Side-chain changes in a minibinder against a Streptomyces universal stress protein

Target, universal stress protein from Streptomyces: MTENATAPRPVIVAGVDGSPTSREALRWAAEEARLRAATLRVVCGWEWSSPFNLIGPALEYAAPDADTPSMEELTRARAEELIGETLGEEPGVPVEVRVVQGPATRVLVDASEGATLLVVGTRGHSGIKGAVLGSVSRHVTQHARCNVVVVRDSRDLAAGE

Starting binder: SKKEKIKSILFKLLDLVQNFDEVGDEEFDKKVYEYFKEAYNLLKSKKEQRKIADEFLDEVDDDSAQQAFQLVAYFEVFAAKQ

Backbone model:
């Protein structure tokens, strides 16, 4: 007896950072999610770091207050904006947004647990070779807990050399 | 151009953040403020700010992407408070 795909829905994770290459990866992941009837899980990391006390004059207030958005809120807002700009209001699949504290490498590896695919961009934009992987892409291909798709920048593919 | 100057400032900020240990805390805070102020004074609109931020994020390498994303977010908070 052969069974069709069933519940629970597969999950395709897309790692994003707001760059144009993240948009291409997100678009690819959304189309794949449609084809597989999967949930698209958009994952964006952020870090709390003392070198990122970057609003020095504003730090006279010492702590976040109700009127100052947290880094988590800022990250979520930009991720949601990216999703809207890239996929529109009706992406055709369920979309979940996960904003997670931590370095991108750890956040993405953790998010791959139980996922069908982890989708990331290459960020290879040197003009020398079109296929150079960045350290995050390289790390997740070695350590992810599911299959990884690395989406190449269409500009690199079109340019050749 | 004005856009290229703003991007240059953002790259200097990214370098400063990535080399935090090479400067003292007070010097770091002063430079961050001065760079944010300089970039803000060159901006004409929020729409321009987002466009320049998108171009900056596209131009940073993968190792810097998360830090650059956070830097842009902080700059937006700085600008909103001016």
């Amino acid at each position: 007896m052969t069974e069709n795909a069933t519940a629970p829905r597969p999950v395709i994770v897309a790692g994003v950072d707001g760059s144009p290459t993240s948009r291409e990866a997100l678009r690819w992941a959304a189309e794949e999610a449609r084809l597989r009837a999967a949930t698209l899980r958009v994952v964006c990391g952020w870090e709390w770091s003392s070198p990122f006390n970057l609003i020095g004059p504003a730090l006279e207030y010492a702590a976040p207050d109700a009127d100052t958005p947290s880094m988590e809120e800022l990250t979520r807002a930009r991720a949601e904006e990216l999703i809207g700009e890239t996929l529109g209001e009706e992406p055709g699949v369920p979309v979940e947004v996960r904003v997670v504290q931590g370095p991108a490498t750890r956040v993405l590896v953790d998010a791959s647990e139980g996922a069908t695919l982890l989708v990331v961009g290459t960020r290879g934009h040197s003009g020398i070779k079109g296929a150079v992987l960045g350290s995050v892409s390289r790390h997740v291909t070695q350590h992810a807990r599911c299959n990884v798709v690395v989406v190449r920048d269409s500009r690199d593919l079109a340019a050749g050399e | 151009s004005k856009k290229e100057k703003i991007k240059s400032i953002l790259f200097k900020l990214l370098d400063l953040v990535q080399n935090f240990d090479e400067v003292g805390d007070e010097e770091f805070d002063k430079k961050v403020y001065e760079y944010f102020k300089e970039a803000y004074n060159l901006l004409k609109s929020k729409k321009e700010q987002r466009k320049i931020a998108d171009e900056f994020l596209d131009e940073v390498d993968d190792d810097s992407a998360q830090q650059a994303f956070q830097l842009v977010a902080y700059f937006e908070v700085f600008a909103a408070k001016q």

All structures and outcomes here were computed, and none was measured.

1. Our calculations indicated that Ala73→Leu favored complex formation with the target. On binder helix 4, alanine had touched only target Leu74, whereas leucine also reached Arg78. The larger side chain probably filled space beside that leucine and the arginine's hydrocarbon stem. This mutant became the template, the best design so far and the basis for further changes.

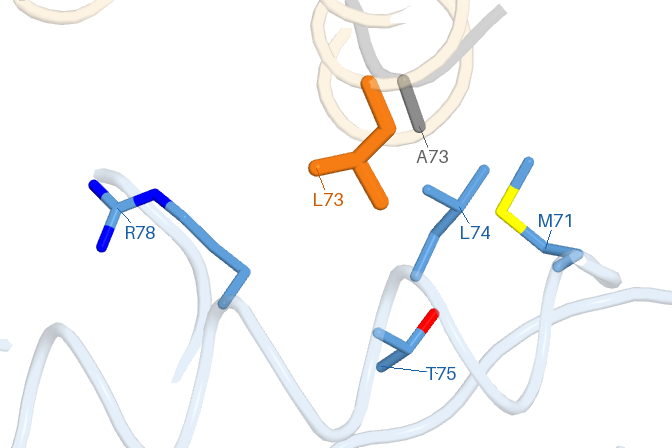
Ala73→Leu, with the old side chain gray, the new one orange, and target Met71, Leu74, Thr75 and Arg78 blue. Throughout, dashed lines are the polar contacts of just the one model drawn; some don't hold up in repeat predictions, and the text doesn't count them.

2. Within the binder, the Asp29→Lys change increased predicted affinity for the target. Aspartate on helix 2 had met only target Ala58, while lysine also lay against Leu54 and Pro57. These partners are nonpolar, so lysine's long carbon chain may have mattered more than its positive charge. The mutant became the template.

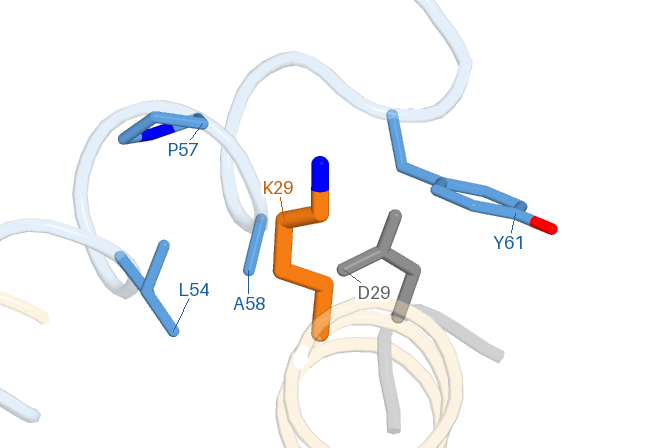
Asp29→Lys beside target Leu54, Pro57, Ala58 and Tyr61.

3. After Val17→Phe + Val32→Leu, the binder showed a loss in predicted affinity relative to the template. On helix 1, Phe17 kept valine's contacts with target Pro51 and Phe52 and added Ile55. On helix 2, position 32 shifted from target Ala58 to the same Ile55. Two enlarged side chains may have crowded one spot, but neither was tested alone. Both were dropped.

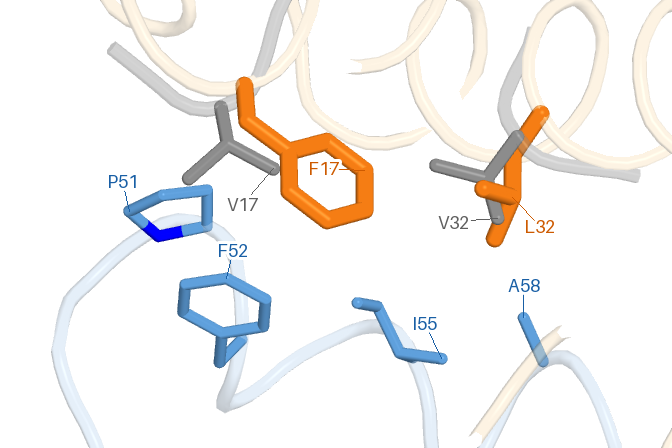
Val17→Phe + Val32→Leu with target Pro51, Phe52, Ile55 and Ala58.

4. Asp25→Lys + Lys29→Met was, by prediction, a probable wash. On helix 2, position 25 touched target Leu54 with either charge, while Met29 kept target Leu54 and Ala58 but lost Pro57. Methionine plausibly supplied much the same nonpolar surface as lysine's stem. The template stayed unchanged.

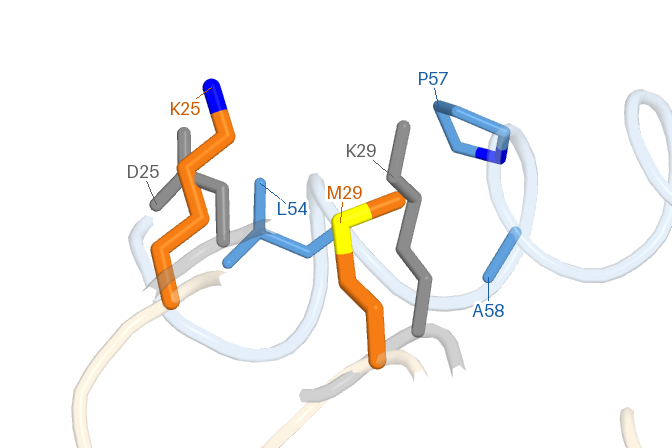
Asp25→Lys + Lys29→Met near target Leu54, Pro57 and Ala58.

5. Our calculations indicated that Lys29→Ile + Tyr33→Leu favored complex formation. On helix 2, Ile29 retained target Leu54 and Ala58 but not Pro57, and Leu33 gave up tyrosine's contacts with target Tyr61 and Ala62, merely grazing Leu59. Elsewhere, binder Val32, Tyr74 and Lys81 gained target Ile55, Gly56 and Leu59, respectively. This nonpolar stretch may have settled better against the binder, although neither change could be credited alone. Both entered the template.

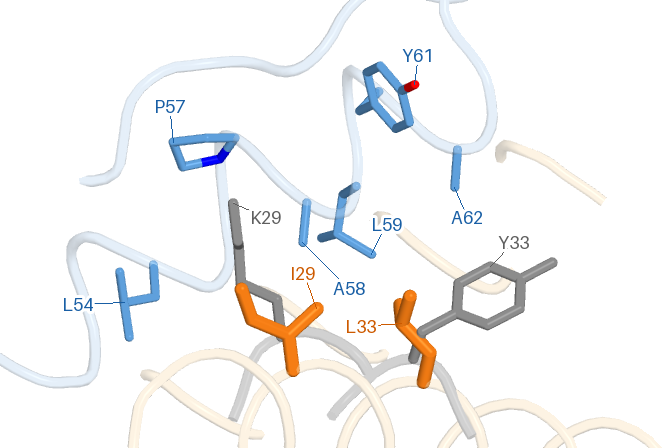
Lys29→Ile + Tyr33→Leu with target Leu54, Pro57, Ala58, Leu59, Tyr61 and Ala62.

6. Within the binder, Arg50→Leu + Asp63→Glu decreased computed affinity. Arg50 on helix 3 had formed salt bridges with target Glu81 and Glu85, whereas leucine found no lasting partner. On helix 4, Asp63 had hydrogen-bonded to target Ser135, which glutamate only brushed. Losing these polar interactions probably outweighed any relief of repulsion between binder Arg50 and target Arg78. Neither change was kept.

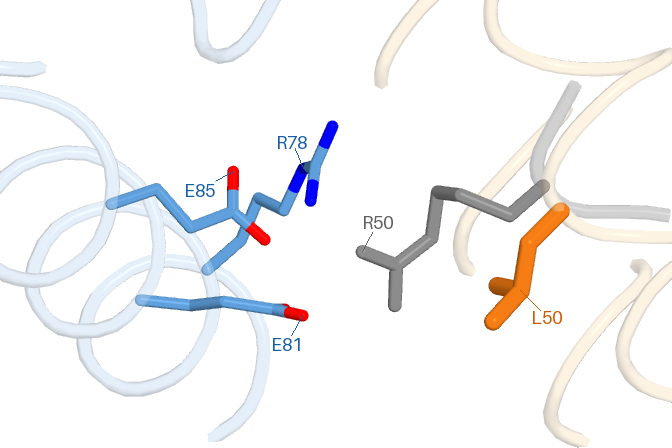
Arg50→Leu facing target Arg78, Glu81 and Glu85.

7. After Phe20→Tyr + Phe78→Tyr, the binder's predicted affinity was on a par with the template's. Position 20 on helix 1 still rested on target Pro51 and Leu54, and position 78 on helix 4 on target Leu59. The rings apparently did the same work, and the added hydroxyls made no hydrogen bonds to the target. The template kept both phenylalanines.

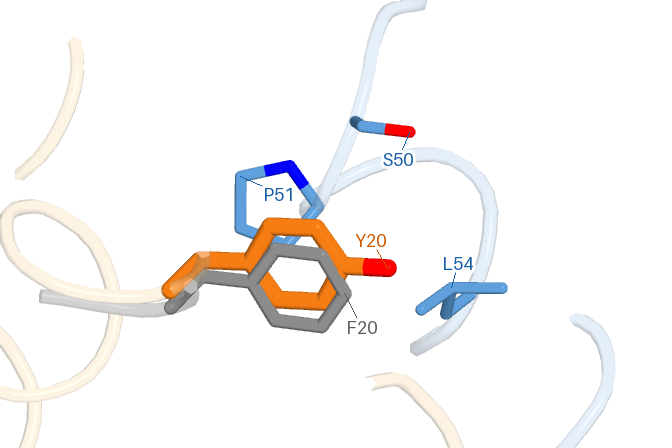
Phe20→Tyr beside target Ser50, Pro51 and Leu54.

8. Asp58→His was modelled as a probable wash. Aspartate on helix 3 had touched target Pro20 and formed a salt bridge with Arg155, but also sat near the like-charged Asp153. Histidine simply leaned against Pro20 and Arg155. Removing an attraction and a repulsion together may have left little net effect. Asp58 stayed in the template.

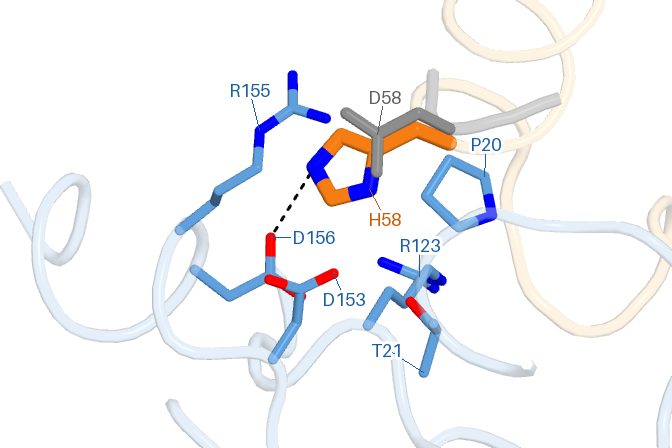
Asp58→His among target Pro20, Asp153, Arg155 and their neighbors.

9. Our calculations indicated that Asp54→Gln + Gln67→Leu strongly disfavored complex formation. Asp54 on helix 3 had paired with the positive charges of target Arg23 and Arg78; glutamine instead hydrogen-bonded to Arg78 and the Gly18 backbone. Position 67 on helix 4 touched target Phe52 both before and after. The lost salt bridges, including one between binder Arg50 and target Glu85, offered the likelier explanation, though a cost from Leu67 could not be excluded. The mutant was discarded.

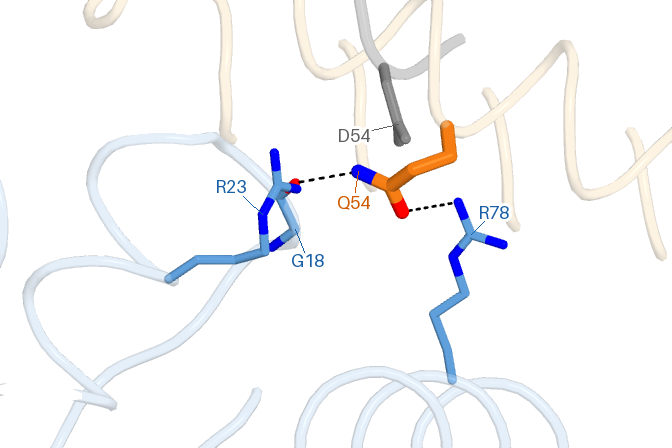
Asp54→Gln with target Gly18, Arg23 and Arg78.

10. Within the binder, the Asp63→His change did not appreciably alter predicted affinity. This helix 4 position lost its hydrogen bond to target Ser135 and kept only a glancing contact. The bond therefore seemed dispensable, which pointed toward Arg50→Leu as the costly part of mutant 6, although Glu63 was never tested alone. The template was retained.

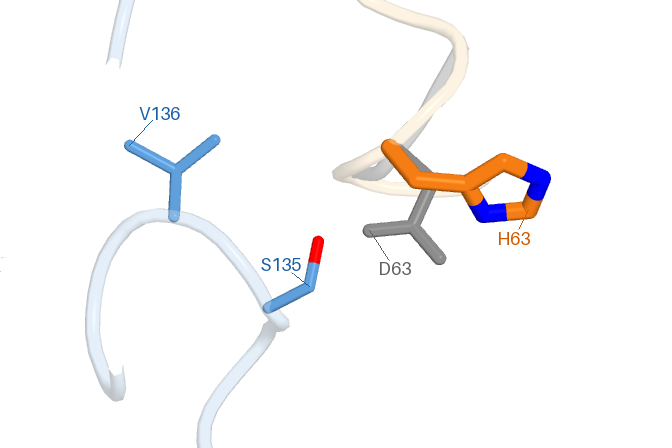
Asp63→His near target Ser135 and Val136.

11. After Tyr74→Glu, the binder showed a large loss in computed affinity relative to the template. From helix 4, tyrosine had nestled among target Phe52, Ile55, Gly56, Leu59, Met71 and Leu74, of which glutamate reached only Ile55 and Met71. The change probably both emptied a hydrophobic pocket and placed an unpaired charge there. Binder Asp62 also lost its hydrogen bonds to the backbone of target Ser135 and Val136. Tyr74 was kept.

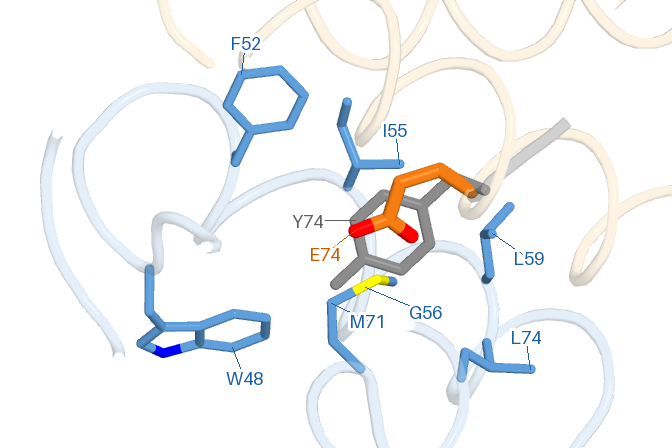
Tyr74→Glu among target Trp48, Phe52, Ile55, Gly56, Leu59, Met71 and Leu74.

12. Gln70→Trp was computed to be a probable impairment, and a large one. Glutamine on helix 4 had hydrogen-bonded to the backbone of target Glu47 while touching Phe52 and Met71. Tryptophan spread onto target Gly45 and Trp46 but lost that bond, and binder Asp62 let go of target Val136. The bulky ring may have displaced neighboring interactions despite touching more of the target. It was not carried forward.

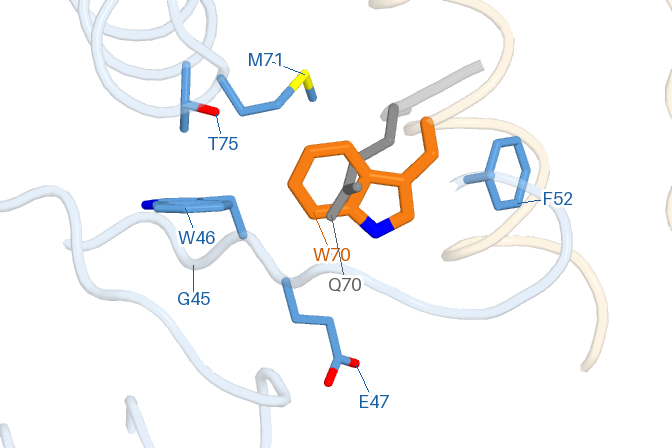
Gln70→Trp with target Gly45, Trp46, Glu47, Phe52 and Met71.

13. Our calculations indicated that Asp61→Pro + Val77→Met disfavored complex formation. In the loop before helix 4, proline lost aspartate's faint contact with target His125. On that helix, Met77 kept target Leu59 and Leu74 and added Ser70 and Met71, while binder Gln66 lost its hydrogen bond to the target Gly45 backbone. Either a stiffer loop or the longer side chain might have shifted the helix. The template took neither change.

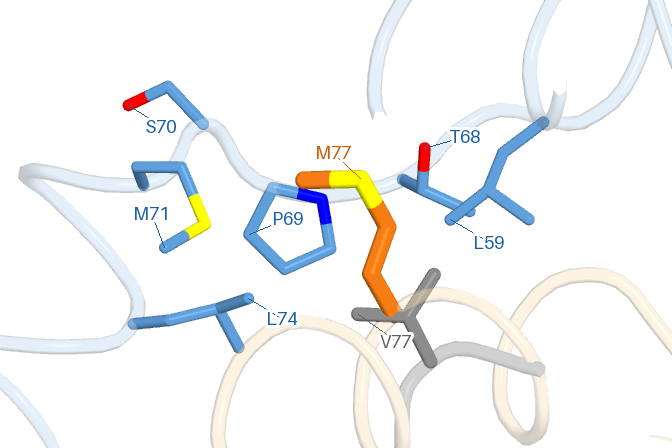
Val77→Met beside target Leu59, Ser70, Met71 and Leu74.

14. Within the binder, the Phe36→Met change left predicted affinity about the same. Phenylalanine on helix 2 had pressed against target Leu59, whereas methionine only skimmed Ile55 and Leu59. The ring's contact apparently mattered little, perhaps because binder helix 4 also covered that leucine. The template kept Phe36.

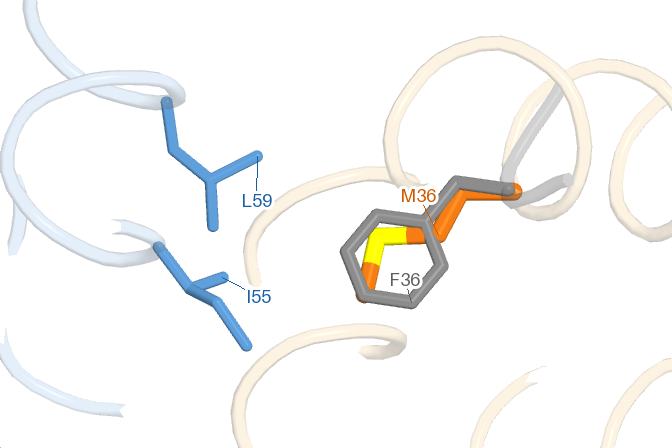
Phe36→Met near target Ile55 and Leu59.

15. After Phe28→Leu + Gln70→Lys, the binder showed a large loss in modelled affinity relative to the template. Phe28 on helix 2 had covered target Pro51, Leu54 and Ile55, but leucine reached only Pro51. On helix 4, Lys70 gained a salt bridge to target Glu47 and a hydrogen bond to Ser49, yet lost the Glu47 backbone bond and the Met71 contact. As with tryptophan, losing that backbone bond may have been costly, but reduced packing at position 28 could also have been responsible. Both changes were dropped.

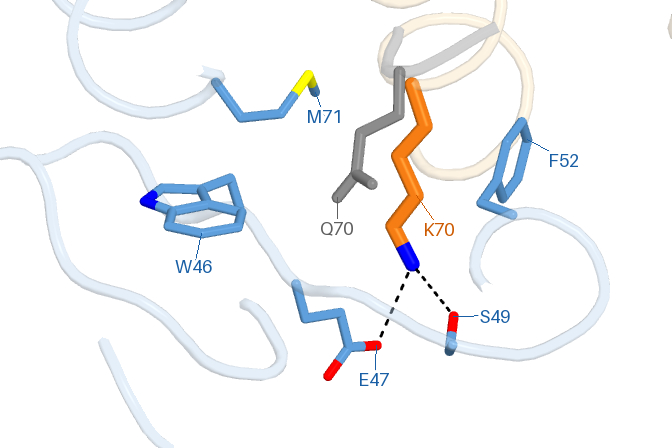
Gln70→Lys with target Trp46, Glu47, Ser49, Phe52 and Met71.

16. Tyr40→His came out of the calculations as a probable wash. Neither side chain at this helix 2 position made sustained contact with the target, which likely explained the indifference. The template stayed as it was.

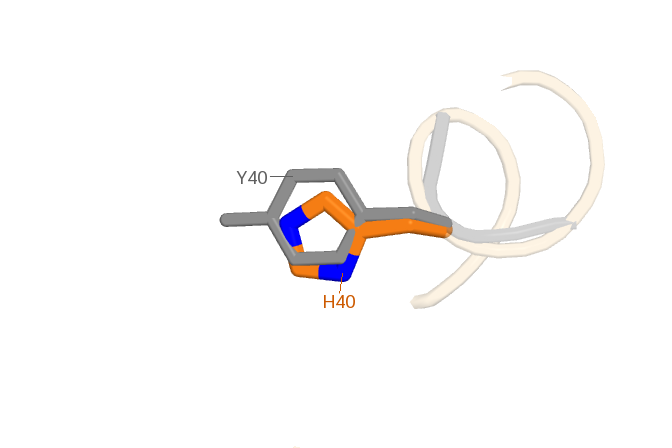
Tyr40→His, with no target residue near enough to be drawn.

The best design overall was mutant 5, which differed from the start by Asp29→Ile + Tyr33→Leu + Ala73→Leu. It was predicted to bind far better than the starting binder, and its interface was modelled with confidence.

Final binder: SKKEKIKSILFKLLDLVQNFDEVGDEEFIKKVLEYFKEAYNLLKSKKEQRKIADEFLDEVDDDSAQQAFQLVLYFEVFAAKQ

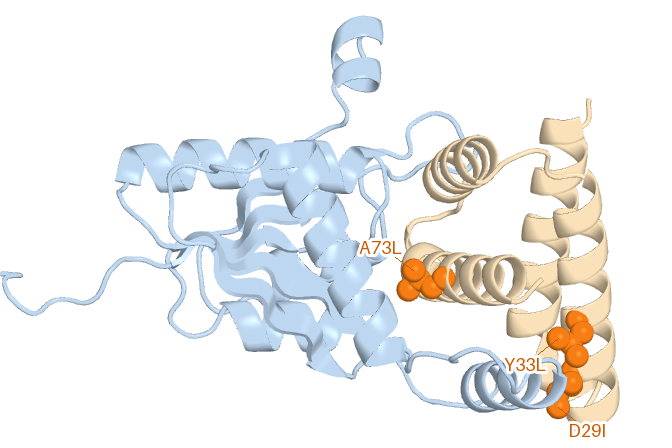
The final complex, with the target pale blue, the binder pale orange and the side chains that differ from the start as orange spheres.

The predictions favored a binder that covered the target's hydrophobic surface, from Pro51 to Leu59 and around Met71 and Leu74, with nonpolar side chains. Binder Tyr74 was central to this patch, and leucine served better than alanine at 73. Helix 2 did best with Ile29 and Leu33 together, alongside the retained Phe28.

Around that patch, the predictions favored specific polar partners. Glutamine at binder position 70, bonded to the target Glu47 backbone, far outperformed tryptophan. Paired changes suggested keeping a positive side chain at 50 for target Glu81 and Glu85, and a negative one at 54 for target Arg23 and Arg78. Binder Asp62, Gln66 and Phe69 also sat in the interface but were never varied, while positions 20, 25, 36, 40, 58 and 78 tolerated the changes tried, as 63 did histidine. The calculations argued against a charge like glutamate's at 74, bulk at 70, enlarging 17 and 32 together, and combining Pro61 with Met77. Added contacts alone did not guarantee a better predicted fit.